The target is a chemotaxis protein from a Nitrospinota bacterium.

Target sequence: MNRMISPDKLNSPLCSVGLLRGRLSFVMQAIQGRRQDNAAHFRVNPRELDDLLAKAQETFSNLLKASYILQTAMENIRSGEEDAFDIYLEDWAMSQTGEILNSVAGFFRELAAFSCDGLSFSPDLYEDGNQIIRQAMENGELT

Starting minibinder: SELEEILETLEGFSEEDKETIRRAYEVLGQRLINFLRAAAYVKDMSEEERVRILKPFKEVVEEAEQ

All structures and binding effects here are predictions from computer-generated complexes, not measurements.

The first mutant combines Arg31→His and Ala39→Phe in the binder's third helix. Arg31 forms salt bridges with target Asp83 and Asp86, lies against Asn76, Gly80 and Phe85, and makes a backbone hydrogen bond to Asn76. Ala39 only grazes target Trp92. Predicted affinity decreases sharply, and the binder has no reliable placement. A shorter, mostly neutral histidine probably cannot hold the aspartates, though the added bulk at 39 may also contribute.

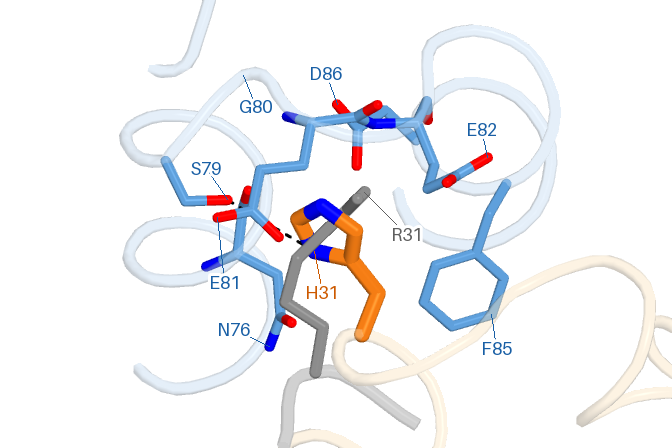
Arg31→His near target Asn76, Phe85 and Asp86, with the old side chain gray, the new one orange and target residues blue. Here and below, any dashes link polar atoms that lie close in one sampled model; the discussion ignores those that don't recur across predictions.

With the starting design still the current lead, the next mutations are Tyr41→Lys and Glu49→Met. Tyr41, on helix 3, rests against target Lys65 and Tyr68, while Glu49, on helix 4, has no lasting contact. This mutant is expected to be a much weaker binder. Its geometry is uncertain, but losing an aromatic ring and putting a positive charge beside target Lys65 is a plausible cost.

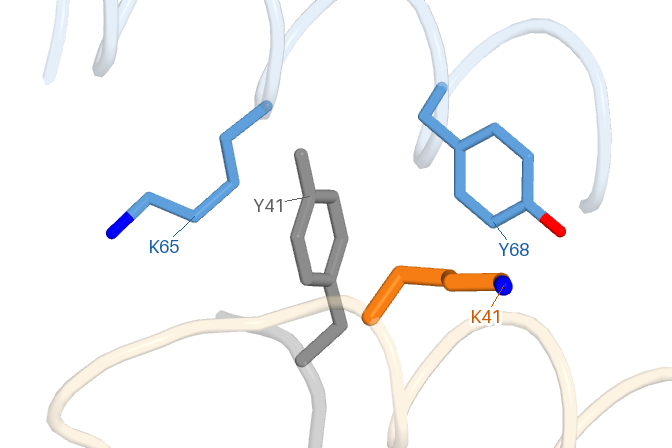
Tyr41→Lys beside target Lys65 and Tyr68.

Glu49→His alone changes that same unengaged position. The modelled interface deteriorates. His49 just brushes target Tyr88 and Gln96, which does little to explain the loss. Evidently a residue without steady contacts is not necessarily free to change.

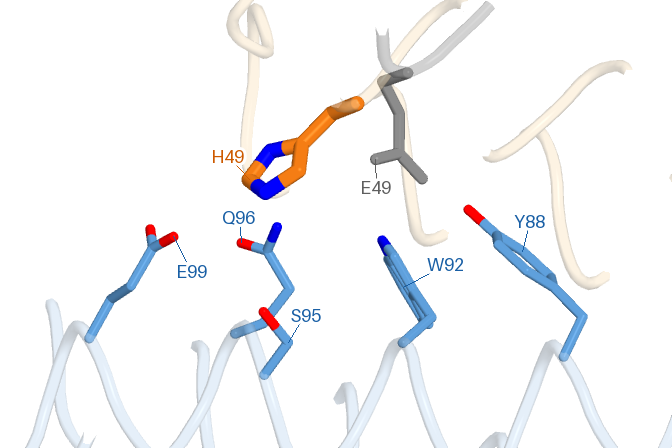
Glu49→His with target Tyr88, Trp92 and Gln96.

Glu49→Arg comes paired with Glu59→Tyr, also on helix 4. Of these glutamates, only Glu59 steadily touches the target, at Ala84. The pair is expected to hurt badly. No dependable binding pose emerges, so contacts cannot say whether either new side chain or the loss of negative charge is responsible.

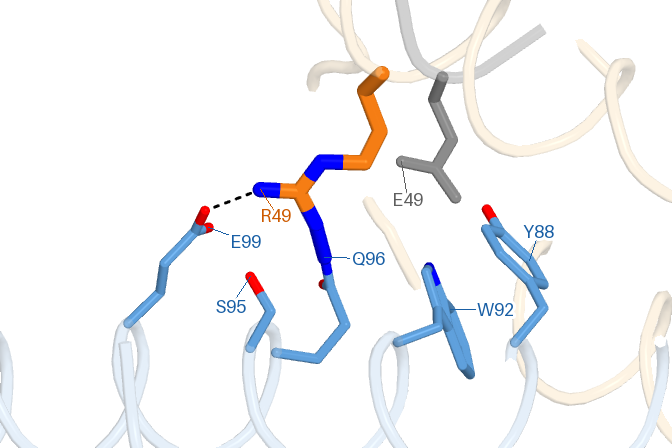
Glu49→Arg with target Trp92, Gln96 and Glu99.

Ala38→Glu replaces a helix 3 methyl group that sits against target Tyr68 and Thr72. There is a large decrease in predicted affinity, and the model cannot settle on a bound arrangement. A spot that accommodates alanine may have too little room, or too little water, for a carboxylate.

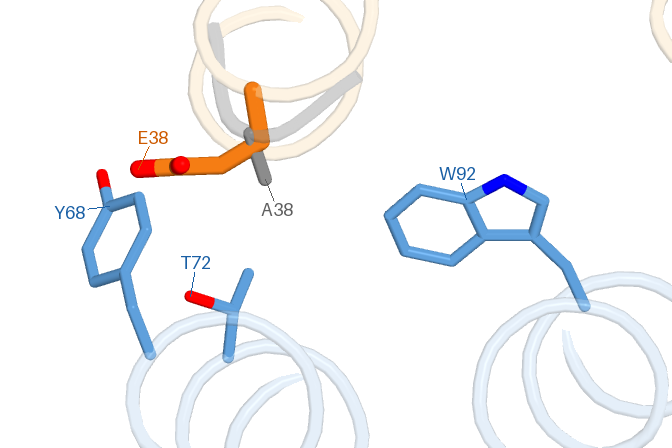
Ala38→Glu overlaid on the earlier design's pose, near target Tyr68, Thr72 and Trp92.

On helix 4, Ile53→Glu and Glu59→Asp alter residues that touch target Tyr88 and Ala84, respectively. The mutant is expected to be a weaker binder. Its contacts cannot be assigned reliably. Exchanging a hydrophobic partner of the tyrosine ring for a charge seems unfavorable, but the shortening at 59 cannot be ruled out.

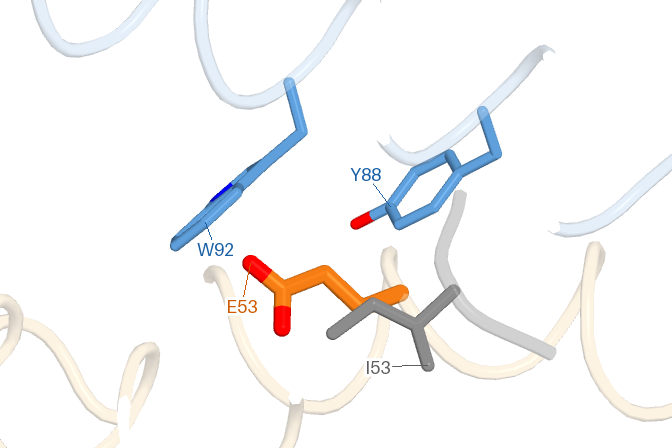
Ile53→Glu beside target Tyr88 and Trp92.

Next come Phe35→Gln and Pro56→Val. Phe35, on helix 3, lies among target Phe85, Tyr88, Leu89 and Trp92, and Pro56, on helix 4, touches target Tyr88. Predicted affinity increases, and both mutations are carried into the current lead. Gln35 keeps the same neighbors, while Val56 reaches target Phe85 as well as Tyr88, although binder Ala38 loses touch with target Tyr68 and Thr72. Valine may add hydrophobic coverage and regularize the helix by supplying the backbone NH that proline lacks. This mutant alone cannot divide the credit.

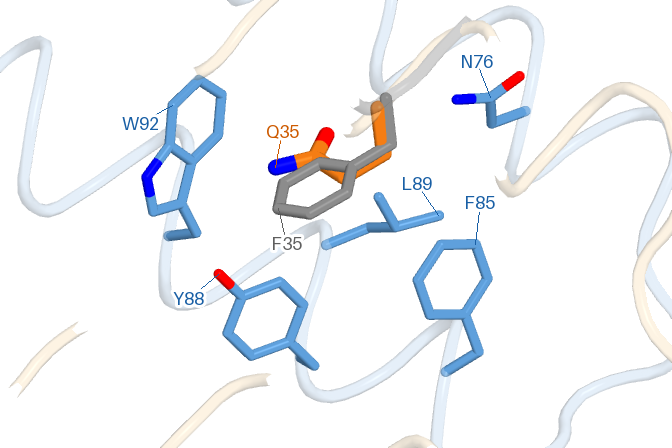
Phe35→Gln among target Phe85, Tyr88, Leu89 and Trp92.

In this background, Arg31→Tyr replaces an arginine that pairs with target Asp83 and Asp86 and contacts Asn76, Ser79, Gly80 and Phe85. The modelled interface deteriorates severely, leaving no trustworthy pose. The likely reason is that a neutral ring cannot complement this acidic patch.

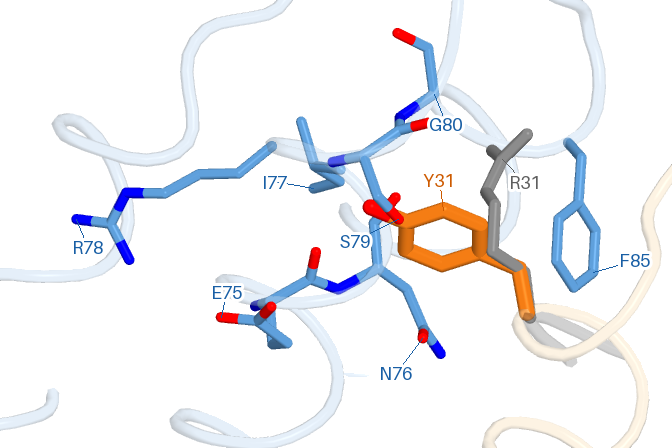
Arg31→Tyr superimposed on the earlier design's pose, near target Asn76, Ser79, Gly80 and Phe85.

Gln35→Phe restores the original residue while keeping Val56. The glutamine touches target Phe85, Tyr88, Leu89 and Trp92. The reversion is expected to help, and it becomes the current lead. Phe35 meets the same residues, and its ring probably suits their hydrophobic surfaces better than an amide does. Elsewhere, binder Asn34 gains contact with target Asn76, binder Arg31 shifts from target Gly80 toward the like-charged Arg78, and binder Val42 leaves target Trp92.

Only Pro56→Val now separates the current lead from the start, so the earlier gain appears to come from valine, despite the glutamine. A useful mutation can hide a costly companion until the two are separated.

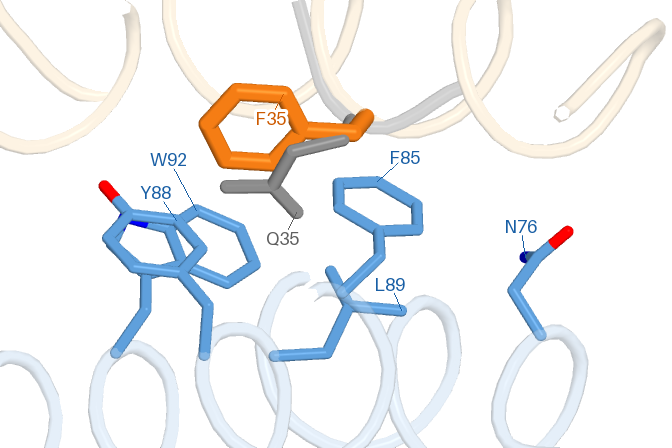
Gln35→Phe among target Phe85, Tyr88, Leu89 and Trp92.

Another mutant joins Leu28→Phe with Val42→Gln. Leu28, on helix 2, leans on target Phe85. Val42, on helix 3, touches target Ile69 and makes a backbone hydrogen bond to Lys65. Predicted affinity decreases steeply. Phe28 still meets target Phe85, and Gln42 stays against target Ile69 but hydrogen bonds to Gln96 instead of Lys65. The salt bridge from binder Lys43 to target Glu99 disappears, as does Val56's contact with target Phe85. The new hydrogen bond apparently cannot pay for these losses, whichever mutation causes them.

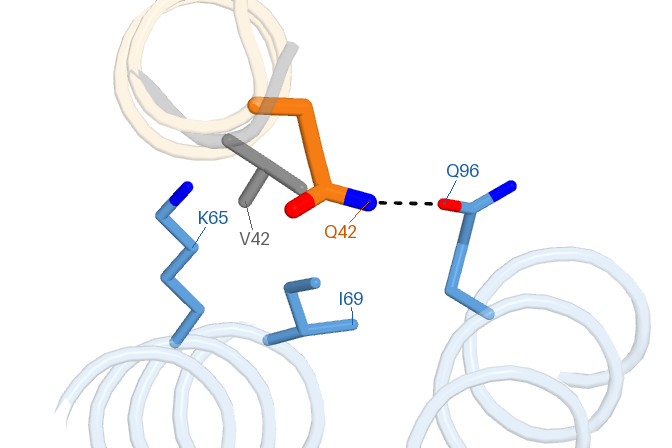
Val42→Gln with target Lys65, Ile69 and Gln96.

Leu28→Phe is then combined with Glu59→Val. In the current lead, Leu28 contacts target Phe85 and Glu59 only skims target Ala84. The result is expected to be a far weaker binder. Phe28 retains its partner, Val59 has no consistent one, and binder Asn34 loses its hydrogen bond to target Asn76. Binder Arg31 also moves from target Arg78 back toward Gly80. The larger ring at 28 may disturb nearby packing in both mutants that carry it, but it is not tested alone.

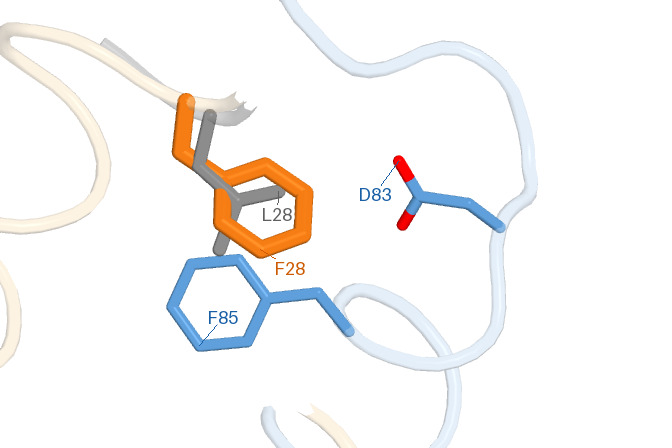
Leu28→Phe near target Asp83 and Phe85.

Arg52→Glu reverses the charge of a helix 4 residue lying against target Tyr88. Predicted affinity is essentially unchanged, and the current lead keeps arginine. Glu52 touches the same tyrosine, suggesting that this contact depends more on the side chain's methylene groups than on its charged tip.

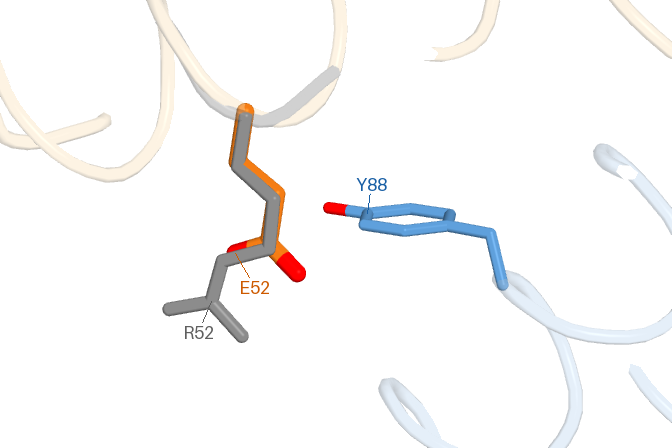
Arg52→Glu beside target Tyr88.

Arg31→Phe changes a residue that now forms salt bridges with target Asp83 and Asp86, hydrogen bonds to the Asn76 backbone, and lies against Asn76, Arg78 and Phe85. The mutation is expected to hurt considerably. Phe31 keeps only the packing with target Asn76 and Arg78. Any relief from removing a positive charge near Arg78 seems far outweighed by the lost polar interactions.

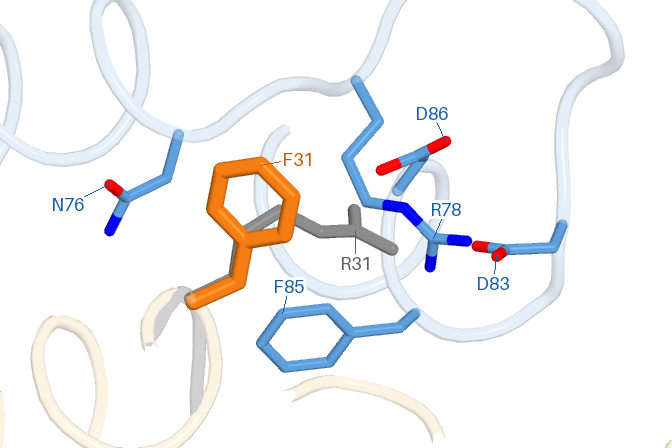
Arg31→Phe with target Asn76, Arg78, Asp83 and Asp86.

Arg31→Ile puts a branched aliphatic side chain in place of that same arginine, the partner of target Asp83 and Asp86. The modelled interface deteriorates greatly. Ile31 touches target Asn76 and Phe85 and makes a backbone hydrogen bond to Asn76, but the salt bridges are gone. Preserving the Phe85 contact is apparently not enough.

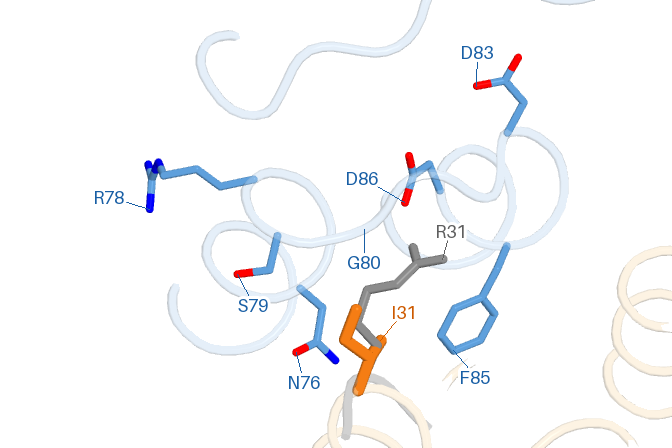
Arg31→Ile with target Asn76, Asp83, Phe85 and Asp86.

Arg31→Asn and Arg52→Met together replace the arginine at the target's aspartates and the one against target Tyr88. Predicted affinity decreases by a wide margin. Met52 holds on to the tyrosine, whereas Asn31 meets only target Asn76, through packing and a backbone hydrogen bond. Binder Asn34 also stops packing there. Given the other substitutions at 31, the likelier cause is asparagine, which is polar but lacks arginine's reach and charge.

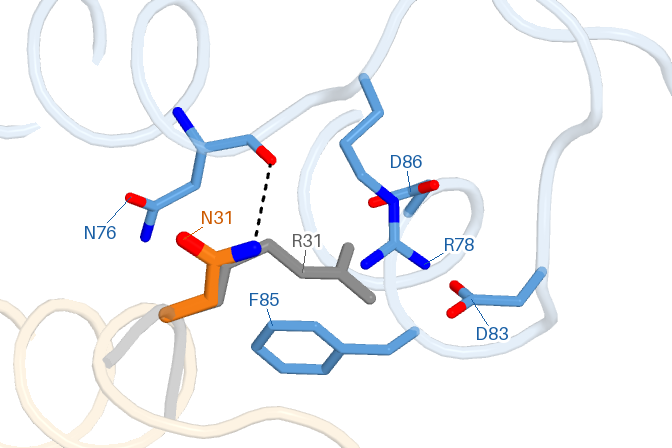
Arg31→Asn with target Asn76, Asp83 and Asp86.

Arg52→Tyr and Ile53→Tyr change neighboring helix 4 residues that both rest on target Tyr88. A much weaker binder is expected. Both tyrosines keep that contact, and Tyr53 adds a hydrogen bond to target Trp92. Meanwhile, binder Arg31 leaves target Arg78 and trades its hydrogen bond to the Asn76 backbone for one made through its own backbone. Adjacent bulky rings may shift how the binder sits, though the contacts do not clearly explain so large a loss.

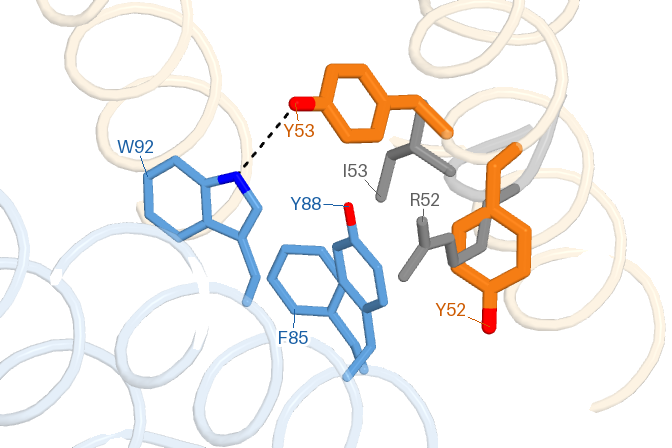
Arg52→Tyr and Ile53→Tyr near target Phe85, Tyr88 and Trp92.

The best design overall is the one obtained by restoring Phe35. It differs from the start only by Pro56→Val, has a confidently modelled interface, and is expected to be a much stronger binder.

Final sequence: SELEEILETLEGFSEEDKETIRRAYEVLGQRLINFLRAAAYVKDMSEEERVRILKVFKEVVEEAEQ

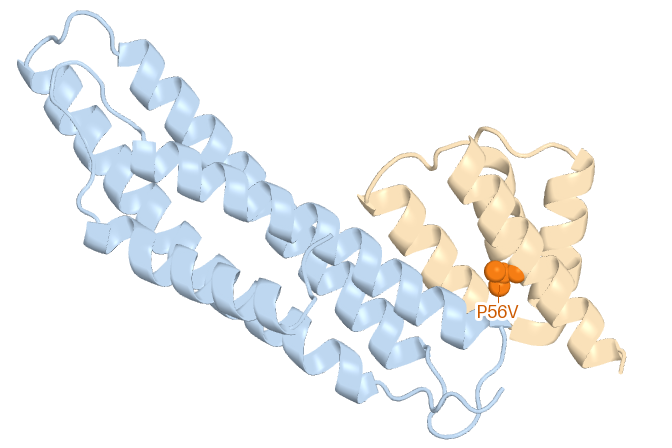
The final complex, with the target pale blue, the binder pale orange and the Pro56→Val side chain as orange spheres.

The predictions favor a binder that covers the target's hydrophobic patch at Phe85, Tyr88, Leu89 and Trp92 while offering a long, positive side chain to Asp83 and Asp86. On the binder, that means arginine at 31, phenylalanine over glutamine at 35, and valine over proline at 56, where it meets target Ala84, Phe85 and Tyr88. The binder's hydrophobic Leu28, Ile53, Phe57 and Val60 complete this packing. Its small Ala38, aromatic Tyr41 and aliphatic Val42 cover the target helix from Lys65 to Thr72, while its Asn34 and Lys43 make polar links to target Asn76 and Glu99. Binder position 52 accepts either arginine or glutamate.

The clearest changes to avoid, by these predictions, are neutral residues at 31, glutamate at 38 and histidine at 49. Paired mutations also argue, less directly, against extra bulk at 28, 52 and 53, and against lysine at 41, glutamine at 42 or glutamate at 53, even where a new hydrogen bond forms.